The target is the Big-1 domain of intimin from Escherichia coli O127:H6.

Target sequence: ITEIKADKTTAVANGQDAITYTVKVMKGDKPVSNQEVTFTTTLGKLSNSTEKTDTNGYAKVTLTSTTPGKSLVSARVSDVAVDVKAPEVEFF

Starting antibody Fv, numbered sequentially along each chain: VH: EVQLVQSGAEVKKPGSSVKVSCKASGGSFSKHPISWVRQAPGQGLEWMGGIIPYFEIINYAQKFQGRVTITADESTSTAYMELSSLRSEDTAVYYCARKVTTDDGKSYYSWGQGTLVTVSS VL: NFMLTQPHSVSESPGKTVTISCTRSSGSISNYFVYWYQQRPGSAPTTVIYRDDERPSGVPDRFSGSIDSSSNSASLTISGLKTEDEADYYCQSDTGSPYTYVFGGGTKLTVL

Modelled complex:
Amino acid sequence: ITEIKADKTTAVANGQDAITYTVKVMKGDKPVSNQEVTFTTTLGKLSNSTEKTDTNGYAKVTLTSTTPGKSLVSARVSDVAVDVKAPEVEFF
Amino acid sequence: EVQLVQSGAEVKKPGSSVKVSCKASGGSFSKHPISWVRQAPGQGLEWMGGIIPYFEIINYAQKFQGRVTITADESTSTAYMELSSLRSEDTAVYYCARKVTTDDGKSYYSWGQGTLVTVSS
Amino acid sequence: NFMLTQPHSVSESPGKTVTISCTRSSGSISNYFVYWYQQRPGSAPTTVIYRDDERPSGVPDRFSGSIDSSSNSASLTISGLKTEDEADYYCQSDTGSPYTYVFGGGTKLTVL
Repeated sequence: ITEIKADKTTAVANGQDAITYTVKVMKGDKPVSNQEVTFTTTLGKLSNSTEKTDTNGYAKVTLTSTTPGKSLVSARVSDVAVDVKAPEVEFF
Repeated sequence: EVQLVQSGAEVKKPGSSVKVSCKASGGSFSKHPISWVRQAPGQGLEWMGGIIPYFEIINYAQKFQGRVTITADESTSTAYMELSSLRSEDTAVYYCARKVTTDDGKSYYSWGQGTLVTVSS
Repeated sequence: NFMLTQPHSVSESPGKTVTISCTRSSGSISNYFVYWYQQRPGSAPTTVIYRDDERPSGVPDRFSGSIDSSSNSASLTISGLKTEDEADYYCQSDTGSPYTYVFGGGTKLTVL
């Protein structure tokens, strides 16, 4: 994983206001398509625990929460034993 | 079950280079990170860098940028760390380490036995 | 960029509980994974905690990890101390750049 981003850093804790996380998987300077990525979170509900990268090497999930608080999403290539943390976000 | 076996101890002169090998056995090699860590006598652990061979990901600690080169040979399941422009303060035990996931889904860090590099004038 | 600060030494009696702190000098410690390693004299390190609070297979449940955001620190707690727990303990944290790390200075645990 060369990149992990969130589209915003805050959302409403109403179970519907979603934060979108995007990861990019590269081999050298070439994107890796169809690579399974595993996501975890400390707070809230992910749209899926795994997603596959597209032809440009991107995989995306959304996060919602009904509980206010800080949430930390992490991701890994499913075959790689080390996680990369996304930017911390907060639900109000 | 999973082992990392490192090359033997070396004695080097200041200004020279050293290349330490780390051969992995058991489990997949190419998609697991291998880290290089050193420990000077009586001192703590210091992360030097790491590699994920399949993805061509190589990272170095800023302190070692420009002096360390980390490579891997997937055909022999061997990682290498080369440190150039050696000084007396580079005298240390150099370790490789790898995370391994067992069949039961548990994860372990496997550490090599260490390689003593002595830099003396 | 940042430091992980550990006490130089701690000591406690067998059967008691000890806590070793690891304080991050900048950035919120909760944003980064913390790992804990045990190193006995003359031996390579072993991992006792990964991903803040997870124990690798084979590590006794008397070892636990925790994060305290208010003090910006991680802690390794060892309950029911045994003489075999006497070792050096190191914390390690992610830097925020993918697959890069820093070690704490280490803590010598003496079991008396």

The structures and binding effects described here, however plausible, are computed predictions and not measurements.

## Step 1: Both CDR3 loops

Q: We mutate heavy lysine 99 to tryptophan, heavy threonine 101 to histidine, light asparagine 31 to histidine and light tyrosine 101 to valine. Heavy Lys99 hydrogen-bonds to the backbone of target Ala81, while the others only graze the target. Which binds more strongly, variant or start?

A: The start, by a wide predicted margin, so it remains the working design. The variant cannot be placed reliably. Bulky rings may crowd target Ala81.

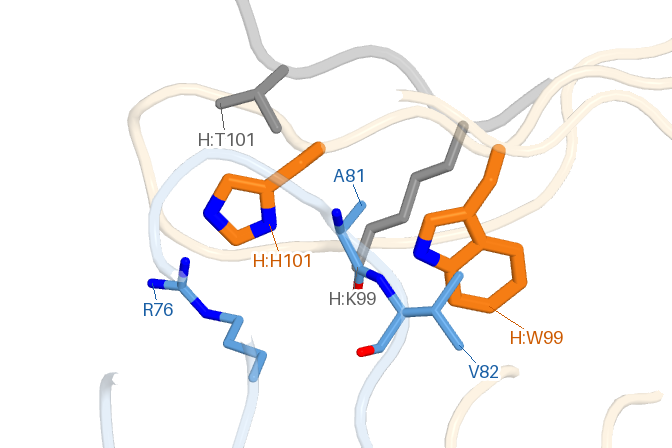
Heavy lysine 99 to tryptophan and threonine 101 to histidine, with old side chains gray, new ones orange, and target Arg76, Ala81 and Val82 blue. These views use one predicted model apiece and draw its polar contacts as dashes; the text follows the consensus of the predictions, so the two can differ.

## Step 2: Three rings and an arginine

Q: We mutate heavy proline 33 to tryptophan, heavy tyrosine 54 to glutamate, heavy phenylalanine 55 to aspartate and light arginine 51 to valine. In order, the originals rest on target Val82, brush Lys27, cover Val77 and Val80, and pair with Asp83. Is binding better or worse?

A: Far worse, as modelled, with no dependable bound structure. Putting charge against valines and removing a salt bridge are both plausible costs.

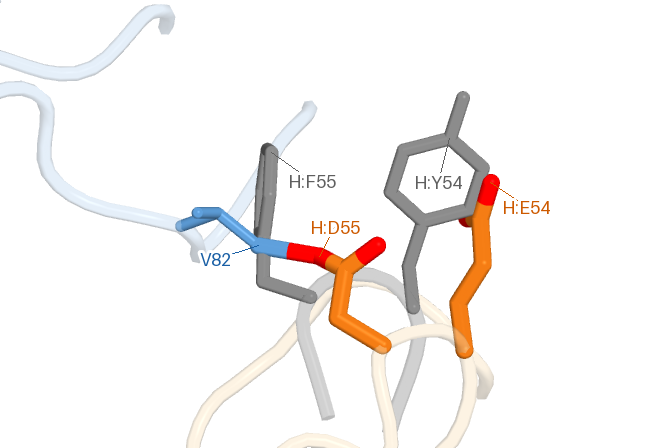
Heavy phenylalanine 55 to aspartate and tyrosine 54 to glutamate with target Val82, the old binder overlaid on the new pose.

## Step 3: Heavy 101, light 97 and 98

Q: Heavy Thr101 skims target Ala81, light Ser97 makes no lasting contact, and light Pro98 grazes target Ile1 and Val84. Does binding improve with heavy threonine 101 to leucine, light serine 97 to asparagine and light proline 98 to valine?

A: Yes, it is predicted to, and all three mutations enter the working design. Heavy Leu101 lies against target Arg76, Asp79 and Ala81. Hydrogen bonds also appear from heavy Tyr54 to target Gln35 and from the heavy Gly105 backbone to target Arg76. Leucine's longer nonpolar reach may help, though its effect is not isolated.

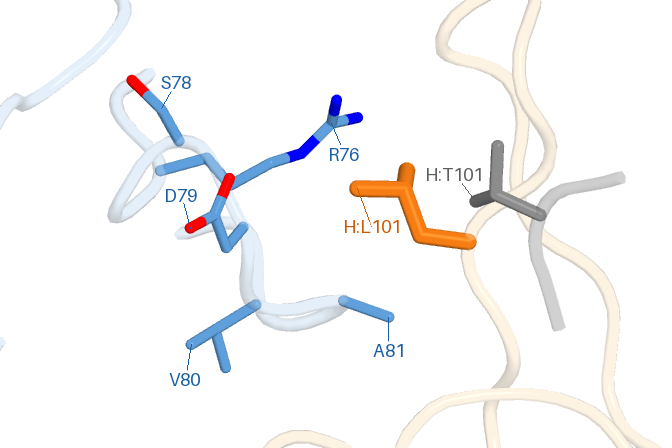
Heavy threonine 101 to leucine beside target Arg76, Asp79 and Ala81.

## Step 4: A lysine and two phenylalanines

Q: Heavy Lys31 touches target Asp79 and Val80, heavy Phe55 covers target Val77 and Val80, and light Phe33 spans target Ser74, Asp83 and Lys85. Tighter or looser after heavy lysine 31 to asparagine, heavy phenylalanine 55 to aspartate and light phenylalanine 33 to serine?

A: Much looser, the prediction says, so we keep none. The new contacts are uncertain, but small polar groups probably cannot replace the rings' broad packing surfaces.

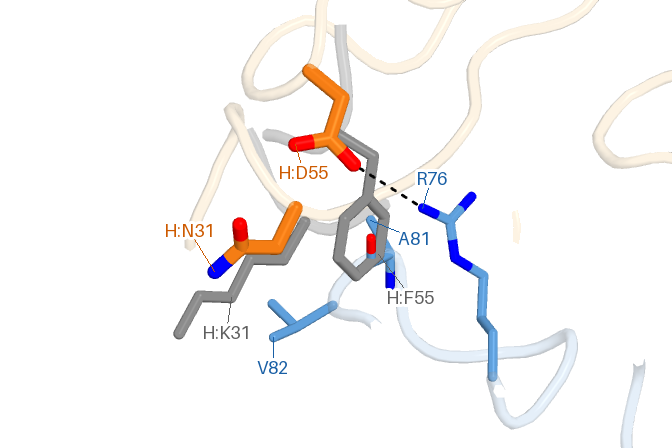
Heavy phenylalanine 55 to aspartate and lysine 31 to asparagine with target Arg76, Ala81 and Val82, the old binder overlaid on the new pose.

## Step 5: Two tyrosines

Q: Heavy Tyr54 hydrogen-bonds to target Gln35. Light Tyr99 bonds to the target's Ile1 backbone and leans on its Val82. What follows from mutating heavy tyrosine 54 to leucine and light tyrosine 99 to serine?

A: Predicted binding weakens, and the tyrosines stay. No trustworthy pose emerges. Leucine lacks the hydroxyl and serine lacks the ring, so either may lose something useful.

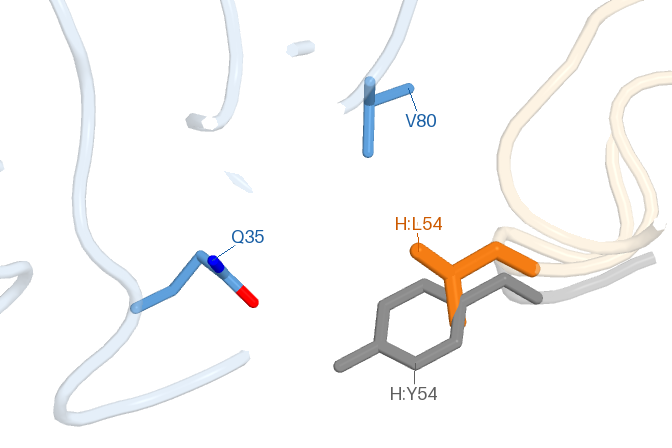
Heavy tyrosine 54 to leucine near target Gln35 and Val80.

## Step 6: Neighbours in heavy CDR2

Q: We mutate heavy phenylalanine 55 to histidine and heavy glutamate 56 to leucine. The phenylalanine sits on target Val77 and Val80, the glutamate on target Lys27. Which binds more strongly, variant or working design?

A: The working design is predicted stronger. Heavy His55 hydrogen-bonds to the target backbone at Ile1 and Met26 but leaves Val80, while heavy Leu56 still meets target Lys27. The new polar bonds may not repay the lost hydrophobic contact.

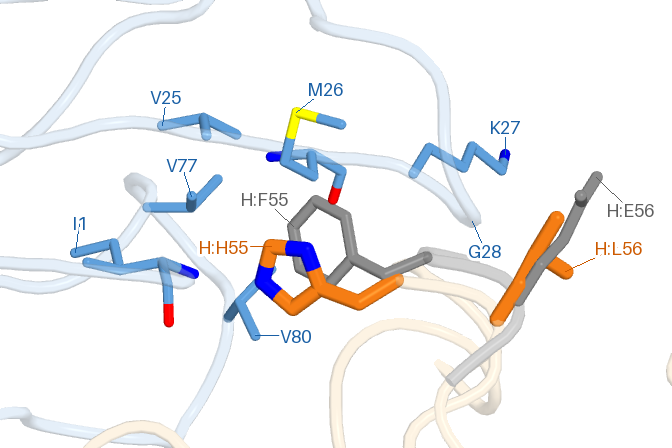
Heavy phenylalanine 55 to histidine and glutamate 56 to leucine among target Ile1, Met26, Lys27, Val77 and Val80.

## Step 7: Heavy 103 and 108

Q: We mutate heavy aspartate 103 to lysine and heavy tyrosine 108 to phenylalanine. Neither original steadily touches the target. Would the variant bind better or worse?

A: Better, as computed, and both mutations carry forward. Neither new residue makes steady contact either, but heavy His32 and Ser107 now settle against target Ala81, and light Arg51 is no longer near the like-charged target Arg76. This suggests an indirect effect through loop shape.

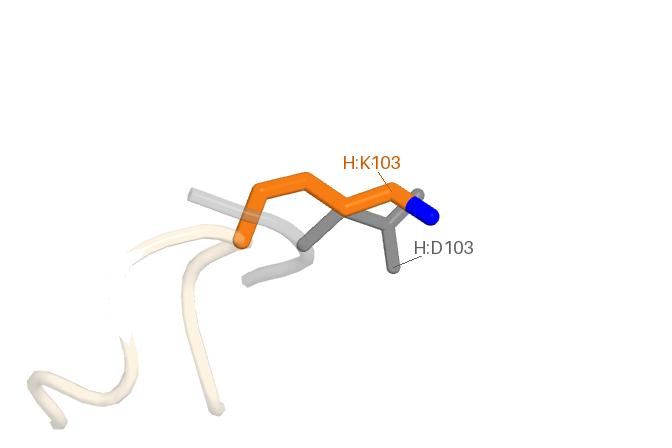
Heavy aspartate 103 to lysine, the old binder overlaid on the new pose, with no target residue near enough to draw.

## Step 8: Two aspartates and a tyrosine

Q: Heavy Asp104, heavy Tyr109 and light Asp53 have no regular target partner. Is binding better with heavy aspartate 104 to asparagine, heavy tyrosine 109 to histidine and light aspartate 53 to asparagine?

A: No, it is predicted worse, and the set is dropped. The replacements find no partners, while heavy Lys31 and His32 lose contacts with target Ala81. Other contacts appear, so the cause is unclear.

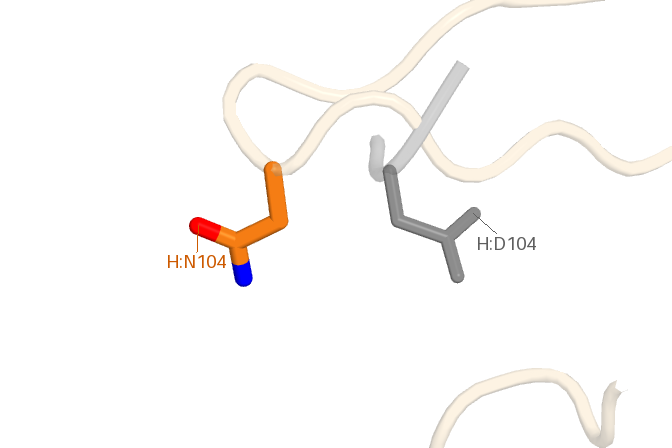
Heavy aspartate 104 to asparagine, with no target residue close enough to show.

## Step 9: Heavy 104 and 109, light 96

Q: We again mutate heavy aspartate 104 to asparagine and heavy tyrosine 109 to histidine, now with light glycine 96 to serine. None of the originals holds the target steadily. Tighter or looser?

A: Neither, really, in the model, so the working design stands. The new residues stay disengaged, and gains and losses elsewhere may cancel.

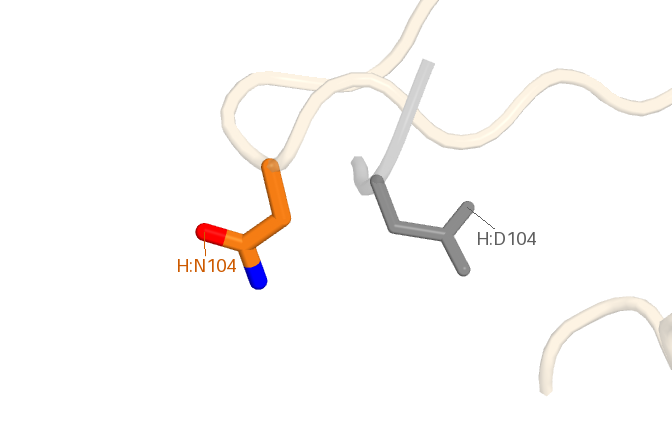
Heavy aspartate 104 to asparagine, with the target beyond drawing range.

## Step 10: Heavy CDR1 and both CDR3 loops

Q: We mutate heavy serine 30 to arginine, heavy histidine 32 to serine, heavy tyrosine 109 to histidine and light glycine 96 to serine. Only heavy His32 has a steady partner, target Ala81. What happens to binding?

A: It is predicted to stay about the same, and nothing is adopted. Heavy Ser32 lets go of target Ala81, suggesting that the histidine's contact is dispensable or compensated.

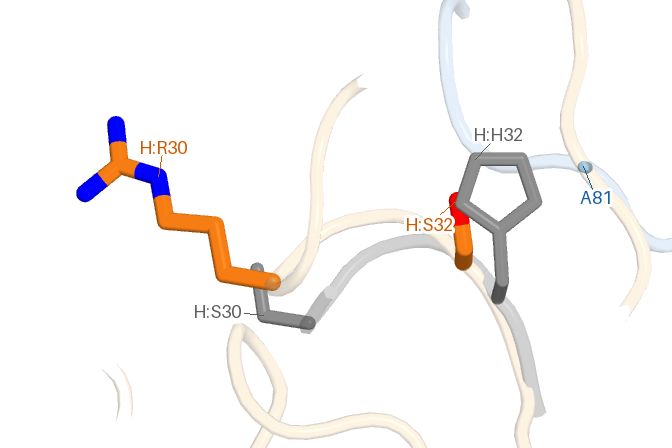
Heavy histidine 32 to serine and serine 30 to arginine, with target Ala81.

## Step 11: Heavy 101 and 107

Q: We mutate heavy leucine 101 to threonine and heavy serine 107 to proline. Both originals touch target Ala81, and the leucine also reaches target Asp79. Which design binds more strongly?

A: The working design, by prediction. Heavy Thr101 reaches only target Ala81, and heavy Pro107 loses steady contact. This fits a benefit from leucine, although proline could also distort the loop.

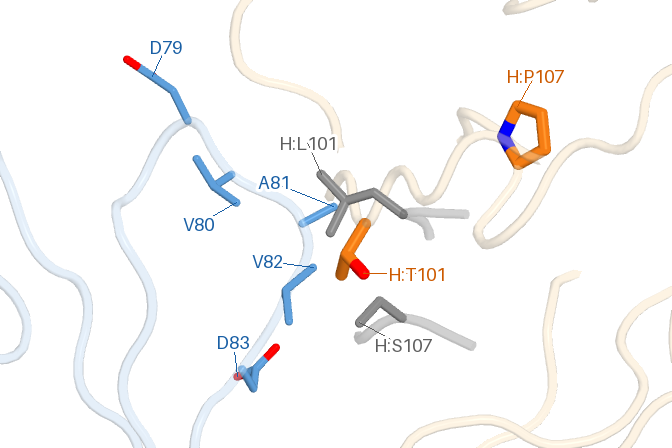
Heavy leucine 101 to threonine and serine 107 to proline along target Asp79 through Asp83.

## Step 12: Heavy 33, light 31 and 99

Q: Heavy Pro33 rests on target Ala81 and Val82, light Asn31 bonds to the target's Glu88 backbone, and light Tyr99 engages target Ile1, Val82 and Val84. Is binding better or worse with heavy proline 33 to valine, light asparagine 31 to glutamine and light tyrosine 99 to valine?

A: Far worse, as computed, and we discard the variant. Heavy Val33 and light Gln31 merely brush the target, and light Val99 loses hold. Uncovering the hydrophobic patch around target Val82 probably contributes.

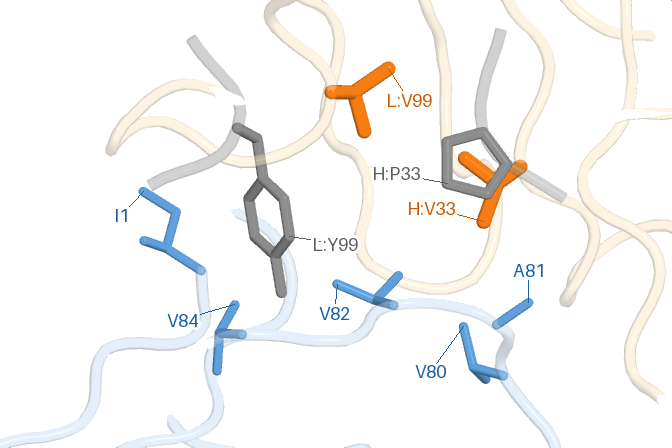
Heavy proline 33 to valine and light tyrosine 99 to valine near target Ile1, Ala81, Val82 and Val84.

## Step 13: A phenylalanine and two lysines

Q: Heavy Phe55 nestles among target Val25, Val77 and Val80, heavy Lys99 meets target Ala81, and heavy Lys106 grazes target Asp83. Does binding improve with heavy phenylalanine 55 to tyrosine, lysine 99 to tyrosine and lysine 106 to asparagine?

A: No, predicted binding is far worse, and none is kept. Yet heavy Tyr55 adds hydrogen bonds to target Gln35 and Asp79, and heavy Tyr99 reaches target Val82. These contacts do not explain the drop. Burying a hydroxyl, or loosening heavy Lys31 and His32 from target Ala81, might.

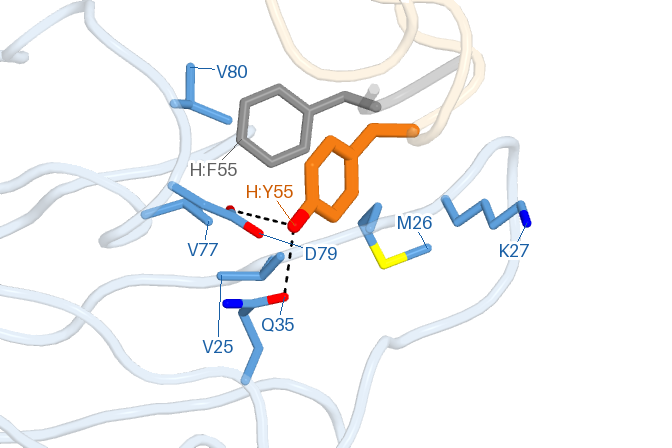
Heavy phenylalanine 55 to tyrosine among target Val25, Gln35, Val77, Asp79 and Val80.

## Step 14: Four loops

Q: We mutate heavy isoleucine 57 to lysine, heavy aspartate 104 to asparagine, light aspartate 53 to asparagine and light glycine 96 to serine. The isoleucine skims target Thr2, and the rest lack lasting contacts. Tighter or looser?

A: Tighter, in the prediction, and all four join the working design. Only heavy Asn104 even brushes the target, at Arg76, so direct contacts explain little. A more positive binder may suit the target's acidic residues, but step 8 removes the same aspartates and fares worse, so context matters.

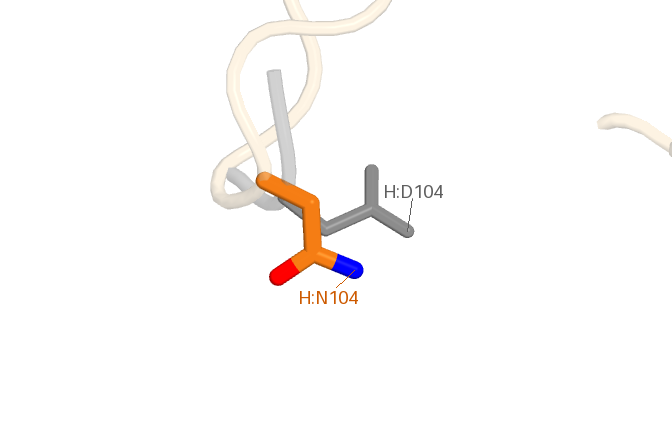
Heavy aspartate 104 to asparagine, with no target residue within drawing distance.

## Step 15: Two acidic side chains

Q: The heavy Gly105 backbone bonds to target Arg76, and light Phe33 covers target Ser74, Asp83, Val84 and Lys85. What follows from mutating heavy glycine 105 to glutamate and light phenylalanine 33 to aspartate?

A: Predicted binding becomes much weaker, and neither is kept. Heavy Glu105 forms a salt bridge with target Arg76, as does light Asp33 with target Lys85. However, the aspartate gives up most of the ring's packing and sits near the like-charged target Asp83, which probably outweighs the new bridges.

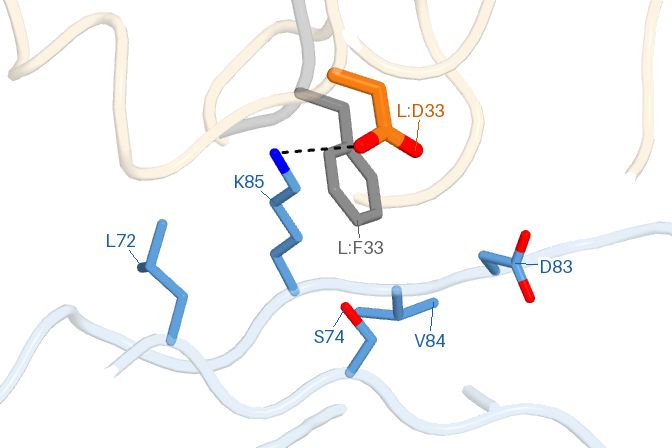
Light phenylalanine 33 to aspartate beside target Ser74, Asp83, Val84 and Lys85.

## What the target wants

The best design comes from step 14, retains the mutations of steps 3 and 7, and is predicted to bind far better than the start, with a confidently modelled interface.

Final sequence: VH: EVQLVQSGAEVKKPGSSVKVSCKASGGSFSKHPISWVRQAPGQGLEWMGGIIPYFEKINYAQKFQGRVTITADESTSTAYMELSSLRSEDTAVYYCARKVLTKNGKSFYSWGQGTLVTVSS VL: NFMLTQPHSVSESPGKTVTISCTRSSGSISNYFVYWYQQRPGSAPTTVIYRDNERPSGVPDRFSGSIDSSSNSASLTISGLKTEDEADYYCQSDTSNVYTYVFGGGTKLTVL

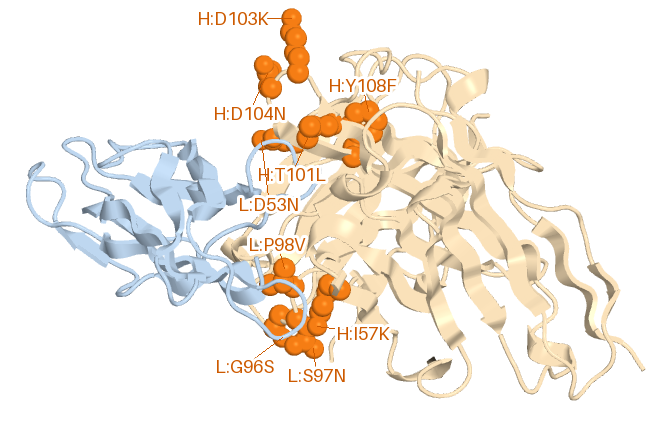
The final complex, with the target pale blue, the binder pale orange and side chains that differ from the start as orange spheres.

The predictions favor nonpolar cover for the target's hydrophobic residues: heavy Phe55 on Val25, Val77 and Val80, compact heavy Pro33 on Ala81 and Val82, heavy Leu101 beside Ala81, light Tyr99 on Ile1 and Val82, and light Phe33 around Val84.

They also favor hydrogen bonds to the target backbone, from heavy Lys31 and Ser107 to Ala81, light Tyr99 to Ile1 and light Asn31 to Glu88, with heavy Tyr54 bonding to target Gln35. Matched charges complete the site: heavy Lys31 with target Asp79, light Arg51 with target Asp83, and light Asp52 with target Lys85.

They disfavor more polar residues at heavy 55, aromatic bulk at heavy 99, replacing heavy Pro33, and removing the rings at light 33 or 99. Because the mutations come in groups, these preferences are inferences. Every predicted gain leaves the contacting aromatic rings intact and changes residues that previously touch the target lightly, if at all.